The target is a KTSC domain-containing protein from Pseudomonadota, possibly a single domain of it, and the binder is an antibody Fv.

Target sequence: MEMKLVNAGKLRAIGYDAGGRILRVEFDDRRLVEYAGVPSETWRRLSTAGSMWSFFRDNIEDEYAARRVK

Starting design: VH: QVQLQQSGPELVRPGVSVKISCKGSGYKFINHYMHWVKQSHAESLEWIGVIFILNGEINYNQKFKDKATMTVDISSSTAYLELARLTSEDSAIYYCARMKSGIFSFAYWGQGTLVTVSS VL: DIVMTQTPKFLLVSAGDKVTITCKASQSIDDKLTWYQQKPGQSPKLLIYYASNRFTGVPDRFTGSGYGTDFTFTISTVQAEDLAVYFCQQNEDEVLTFGGGTKVEIK

A model of the two together, with the target as the first chain:
Amino acid sequence: MEMKLVNAGKLRAIGYDAGGRILRVEFDDRRLVEYAGVPSETWRRLSTAGSMWSFFRDNIEDEYAARRVK
Amino acid sequence: QVQLQQSGPELVRPGVSVKISCKGSGYKFINHYMHWVKQSHAESLEWIGVIFILNGEINYNQKFKDKATMTVDISSSTAYLELARLTSEDSAIYYCARMKSGIFSFAYWGQGTLVTVSS
Amino acid sequence: DIVMTQTPKFLLVSAGDKVTITCKASQSIDDKLTWYQQKPGQSPKLLIYYASNRFTGVPDRFTGSGYGTDFTFTISTVQAEDLAVYFCQQNEDEVLTFGGGTKVEIK
Repeated sequence: MEMKLVNAGKLRAIGYDAGGRILRVEFDDRRLVEYAGVPSETWRRLSTAGSMWSFFRDNIEDEYAARRVK
Repeated sequence: QVQLQQSGPELVRPGVSVKISCKGSGYKFINHYMHWVKQSHAESLEWIGVIFILNGEINYNQKFKDKATMTVDISSSTAYLELARLTSEDSAIYYCARMKSGIFSFAYWGQGTLVTVSS
Repeated sequence: DIVMTQTPKFLLVSAGDKVTITCKASQSIDDKLTWYQQKPGQSPKLLIYYASNRFTGVPDRFTGSGYGTDFTFTISTVQAEDLAVYFCQQNEDEVLTFGGGTKVEIK
């Protein structure tokens, strides 16, 4: 999946796989985490948010199951 | 606020089955995994398995695959653990637990369900 | 399965003492180690995740360190309310495993 560099708070990069509904996040400490079942509308709101870190923390961080990729 | 509420204690005879419940509230139940953990005594925690609520995907600890059956009822936000053909070795406290996403650690635990198998 | 060997099994200490607990993994788990506290009659409570990060609301006296196979958990100045069993747990493998626990009692 393609990653977009954002450097927004603790978010270094974000990417989305619409077919799998997977949000991939690279944090500023270079951990890579995938969130499952994330709707495309949630991706759209994150990717256009004025404060991506605040949106992520409030709407994604503990709202979807996650796995650590790296 | 995330809460996991389990069914009450069970006192049962050997050879029967028991089904315990764990109701999740304060979060979107369907979006998460549910784990089950056995505590046989104060210093013994064993992971039973995990179910992903959204798609029903299950991974059992092989030790428990012939003992435990995990199911969910999405409409009631309730997970179940069924324990078959009970013996005294199944006497334990059983917990449901949910990880906090992103940190991969059990931040949320049910209060535990004591299962006692009488001889 | 990844075996988690936790030592010591038991500590009897005085308030104000330093407590050190060790957890050793049978193979590398990188930083994927969690520490829990379980007070008598309660469910486990999350203290430390990713080997060294305190969970929200956890006092500064609780610390963790380590990477790979060797991990350490420390209570810098133990207090009476710290009487509990402490567990490590690995999250590297599909099958999650816990250490055998360390019971900490306060004189």

The site spans strands and loops. An acidic loop, Glu61 to Glu63, leads through Tyr64 and Ala65 into a strand carrying Arg67 and Arg68, with Phe27, Arg31, Val33 and Ala36 nearby. Target residues have no prefix, while H: and L: mark the binder's heavy and light chains, each numbered sequentially. Every structure and binding effect described here is predicted by computation, not measured.

What does H:N31E + H:G102R do to the starting design?

The mutant ranks worse. H:Asn31 lies against Tyr64 and hydrogen-bonds to the backbones of Glu63 and Ala65, while H:Gly102 only grazes the target. Glutamate may be unwelcome beside the acidic loop, but the mutant cannot be placed reliably, and either mutation could be responsible.

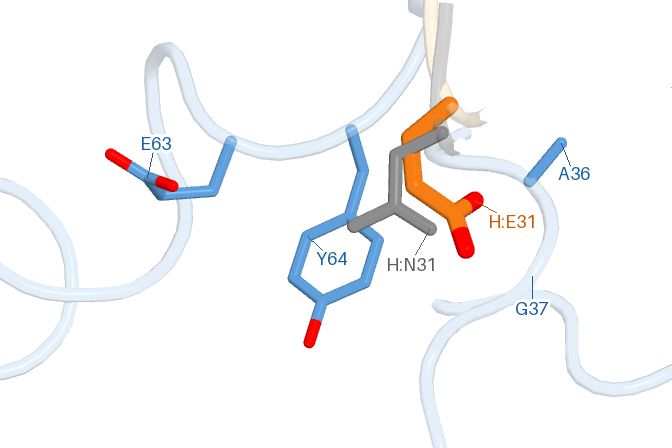
H:N31E near Glu63 and Tyr64, with the old side chain gray, the new one orange and target residues blue. The close-ups each come from a single predicted structure, whose polar contacts are dashed; the text follows the consensus of the predictions, so the two can differ.

How does H:L54I + H:Y108I fare?

It is predicted to be deleterious. H:Leu54 just brushes Gly37, whereas H:Tyr108 hydrogen-bonds to Asp62. An isoleucine side chain cannot make that bond, a plausible cost, although the new contacts are uncertain.

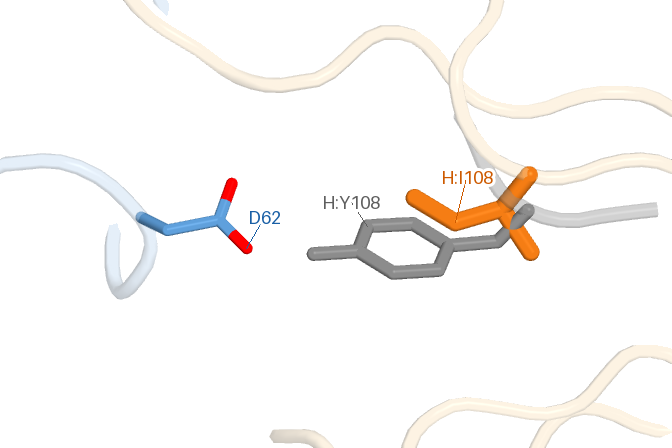
H:Y108I beside target Asp62.

What about exchanging aromatics with H:Y33F + H:F104Y?

This pair ranks worse, so the starting design remains the current lead. H:Tyr33 rests on Ala65, and H:Phe104 on Val33 and Ala66 through Arg68. One ring loses a hydroxyl and the other gains one; without a dependable pose, the cause stays open.

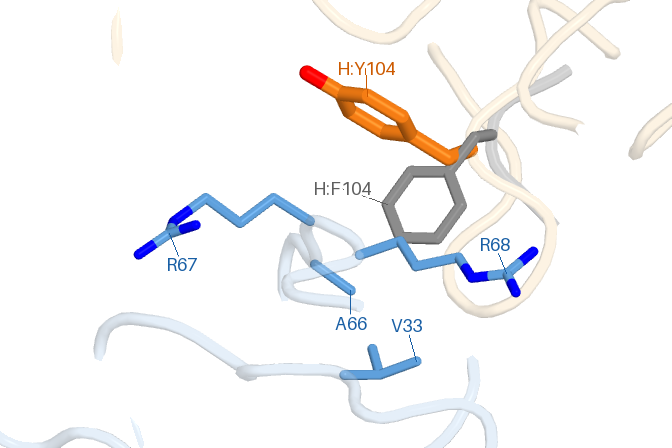
H:F104Y with target Val33, Ala66, Arg67 and Arg68.

What comes of H:M99E + H:G102P?

The mutant ranks better and becomes the current lead. Where glycine hardly reached the target, H:Pro102 sits against Phe27, Val33 and Glu61. H:Glu99, like the methionine, only skims Asp62. Arg68 gains a hydrogen bond from the L:Asn91 backbone and loses its salt bridge to L:Asp31. Proline may cover a hydrophobic patch and stiffen CDR-H3, though its share is not isolated.

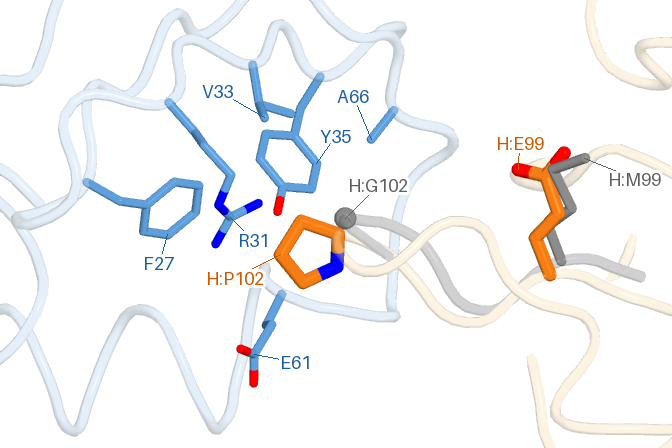
H:G102P + H:M99E with target Phe27, Val33 and Glu61.

How does the charge reversal L:K32D compare?

It ranks worse. L:Lys32 leans on Arg68 despite their like charges, and aspartate replaces that contact with a salt bridge. Packing against this arginine may matter more here than pairing with its charge.

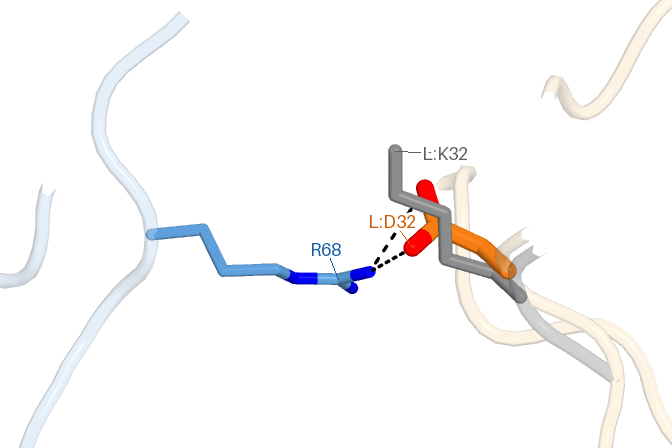
L:K32D beside target Arg68.

What is the effect of H:H32R?

It is predicted to be strongly deleterious. H:His32 fits against Asp62 and Glu63 and hydrogen-bonds to the Asp62 backbone. Arginine complements the loop's charge, yet no convincing complex emerges, perhaps because the long side chain cannot reproduce the ring's fit.

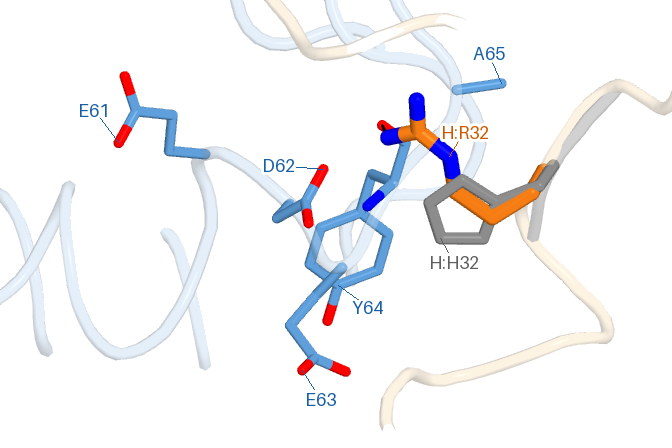
H:H32R along target Glu61 to Ala65.

Where does H:R98L + H:P102V land?

It ranks far worse, with no trustworthy pose. Leucine cannot keep the salt bridge from H:Arg98 to Asp62, and valine replaces the proline ring that meets Phe27, Val33 and Glu61. Either loss could explain the drop.

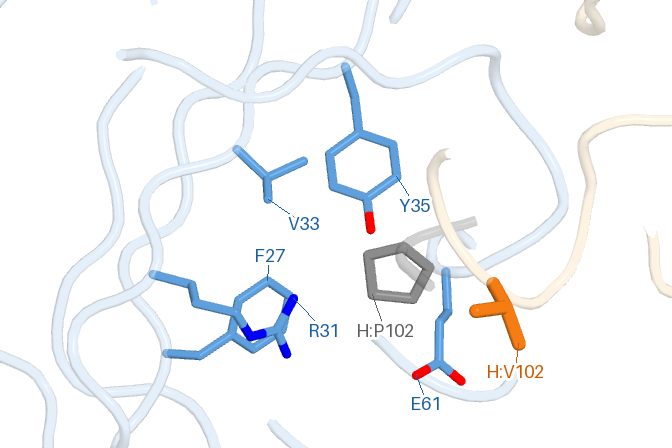
H:P102V, laid onto the earlier design's pose, near target Phe27, Val33 and Glu61.

What happens with H:N31Y alone?

The prediction is strongly deleterious, and the mutant's placement is unresolved. Asparagine's small amide suits a hydrogen bond to the Glu63 backbone, which a bulky ring probably cannot make from the same spot.

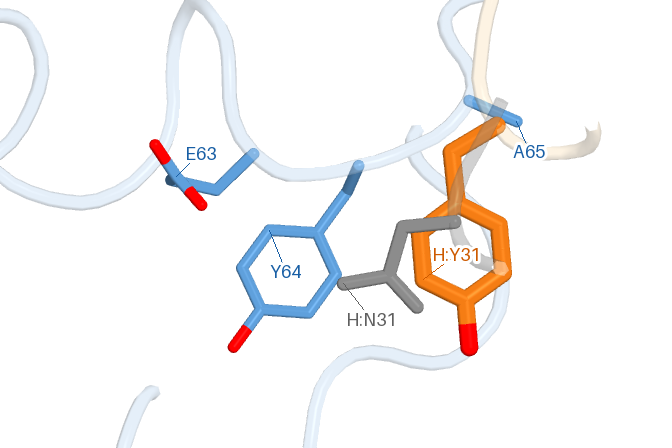
H:N31Y with target Glu63, Tyr64 and Ala65.

And H:F104E?

This mutation is predicted to be beneficial and is carried forward. Phenylalanine lay across Val33 and Ala66 through Arg68; glutamate stays against Arg67 and hydrogen-bonds to the Arg68 backbone. Salt bridges form from H:Glu99 to Arg67 and from L:Asp31 to Arg68, and H:His32 meets Tyr64, while Arg68 loses its L:Lys32 packing and L:Asn91 bond. An acid seems to suit this basic strand.

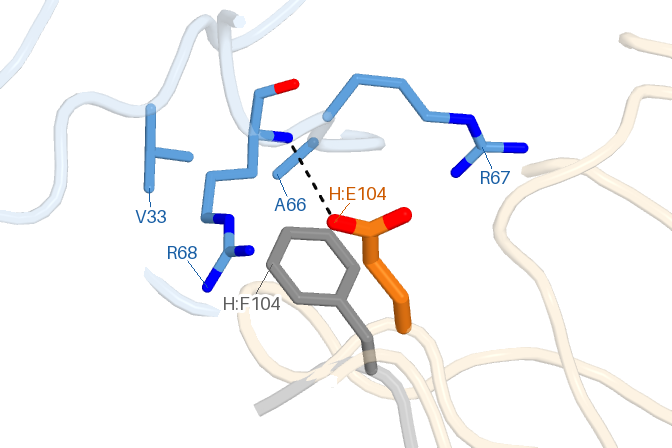
H:F104E with target Val33, Arg67 and Arg68.

What does H:K100R + L:K32L bring?

It ranks better, and both mutations join the current lead. H:Arg100 keeps lysine's salt bridge to Asp62 and also presses against that residue. L:Leu32 packs against Arg68, which the lysine by now scarcely reached.

Arg68 gains a salt bridge to H:Glu104 and hydrogen bonds from the L:Asn91 and L:Glu92 backbones, giving up L:Asp31 and L:Tyr50. H:His32 loses its bond to Asp62. Removing a nearby positive charge may help Arg68 settle, but neither mutation can be credited alone.

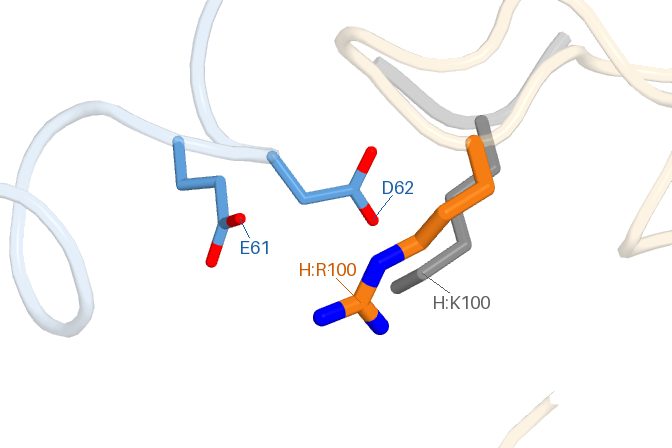
H:K100R beside target Glu61 and Asp62.

How does H:L54V turn out?

It ranks far worse. In the current lead H:Leu54 rests on Ala36, whereas the shorter valine makes no lasting contact. H:Pro102 also loses Glu61, and L:Glu92 its backbone bonds to Arg68 and Lys70. Leucine's reach may help seat the whole Fv.

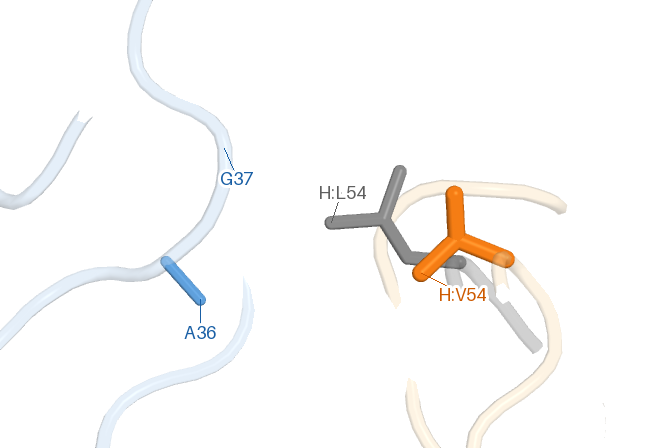
H:L54V near target Ala36 and Gly37.

What follows from H:P102V + H:E104W?

The pair is predicted to be strongly deleterious. It removes both the proline on the hydrophobic patch and the charge that pairs with Arg68. With no reliable model of the complex, how valine and tryptophan would sit is unknown.

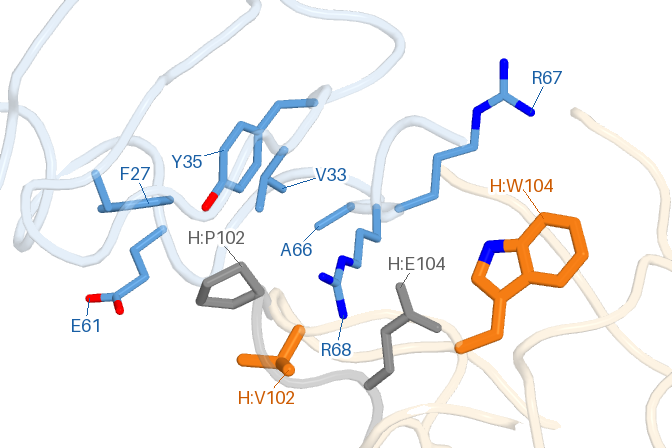
H:P102V + H:E104W with target Phe27, Val33, Arg67 and Arg68.

How does H:L54Y + L:Y50D rank?

Far worse than the current lead. H:Tyr54 trades Ala36 for Gly37 and a hydrogen bond to Arg21, while L:Asp50 trades tyrosine's packing against Arg31 for a salt bridge to Arg68. L:Asp31 also regains Arg68, and H:His32 shifts from Tyr64 to Asp62. However, H:Glu104 loses its Arg68 salt bridge and H:Tyr108 its Asp62 bond. The new polar contacts apparently do not repay those displaced.

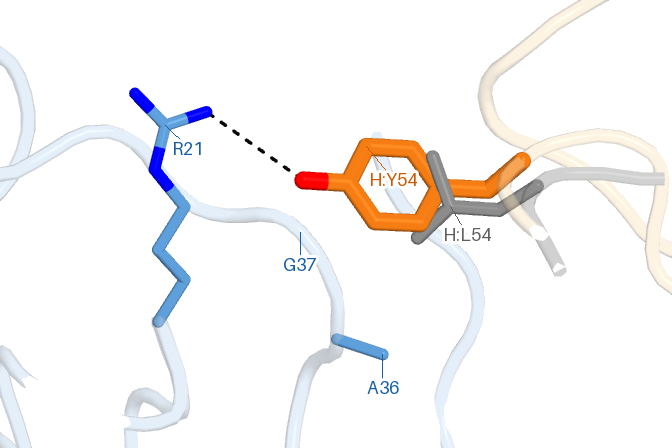
H:L54Y with target Arg21, Ala36 and Gly37.

What about H:N31K + H:Y33V?

This mutant ranks far worse, and its binding geometry is unclear. It gives up the amide at the Glu63 backbone and the ring lying on Ala65 and Arg67, and both may matter.

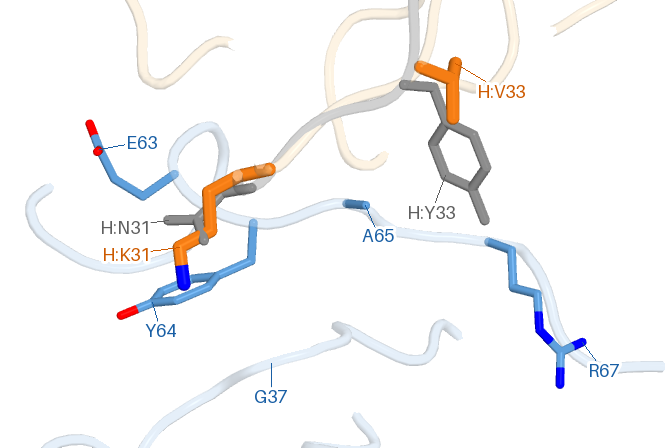
H:N31K + H:Y33V with target Glu63, Tyr64, Ala65 and Arg67.

What does H:R98Y do?

It is predicted to be strongly deleterious. Tyrosine has no positive charge to offer Asp62, and no credible pose results. Since this mutation stands alone, it suggests that the H:Arg98 salt bridge is an anchor.

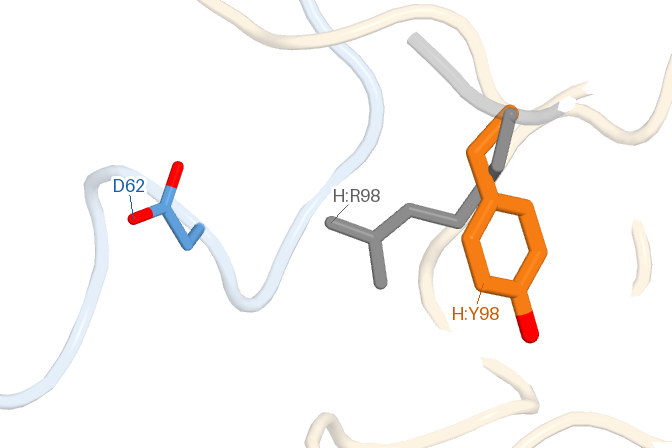
H:R98Y beside target Asp62.

How does H:N31Y + H:L54E compare?

It ranks worse. H:Tyr31 keeps the Tyr64 packing and the backbone bond to Ala65 but loses the bond to Glu63, which H:His32 picks up. H:Glu54 leaves Ala36 for a salt bridge with Arg21. Although H:Glu104 gains packing against Arg68, L:Glu92 loses its bond there, and H:Phe52 comes off Ala36 and Ala65. The lost nonpolar contact may outweigh the new charge pair.

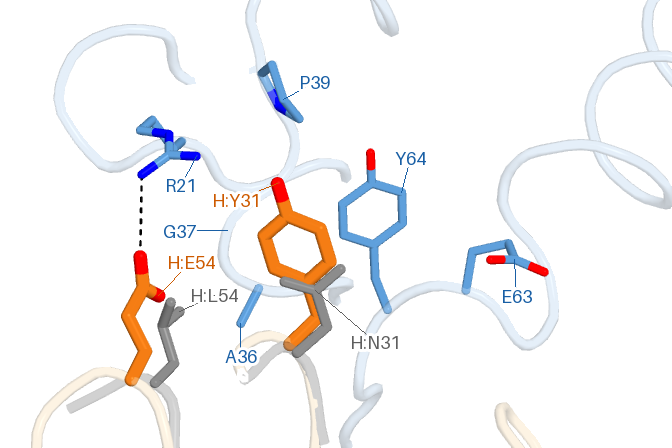
H:N31Y + H:L54E with target Arg21, Ala36, Glu63 and Tyr64.

Which design ranks best overall?

The one carrying H:M99E + H:K100R + H:G102P + H:F104E + L:K32L. It ranks far better than the start, and its interface is predicted with confidence.

Final design: VH: QVQLQQSGPELVRPGVSVKISCKGSGYKFINHYMHWVKQSHAESLEWIGVIFILNGEINYNQKFKDKATMTVDISSSTAYLELARLTSEDSAIYYCARERSPIESFAYWGQGTLVTVSS VL: DIVMTQTPKFLLVSAGDKVTITCKASQSIDDLLTWYQQKPGQSPKLLIYYASNRFTGVPDRFTGSGYGTDFTFTISTVQAEDLAVYFCQQNEDEVLTFGGGTKVEIK

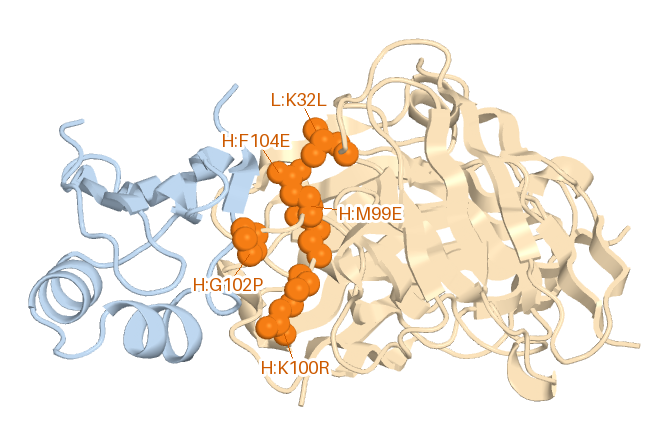
The whole final complex, target pale blue and binder pale orange, with side chains that differ from the start as orange spheres.

What does this target want from a binder?

The predictions favor a CDR-H3 that matches each part of the site. H:Arg98 and H:Arg100 pair with Asp62, supported by hydrogen bonds from H:Ser101 and H:Tyr108. H:Glu99 and H:Glu104 pair with Arg67 and Arg68, and H:Pro102 covers Phe27 and Val33. Around this core, they favor compact polar residues at H:Asn31 and H:His32, aromatics at H:Tyr33 and H:Phe52 over Ala65, and nonpolar packing from H:Leu54 on Ala36 and L:Leu32 on Arg68. Of the retained mutations, only H:F104E is tested alone.

They disfavor larger or charged replacements for H:Asn31, arginine in place of H:His32, losing H:Arg98 and shortening H:Leu54. They also argue against trading packing for a salt bridge at the surrounding positions: mutants with L:Asp32, L:Asp50 or H:Glu54 each form one and still rank worse.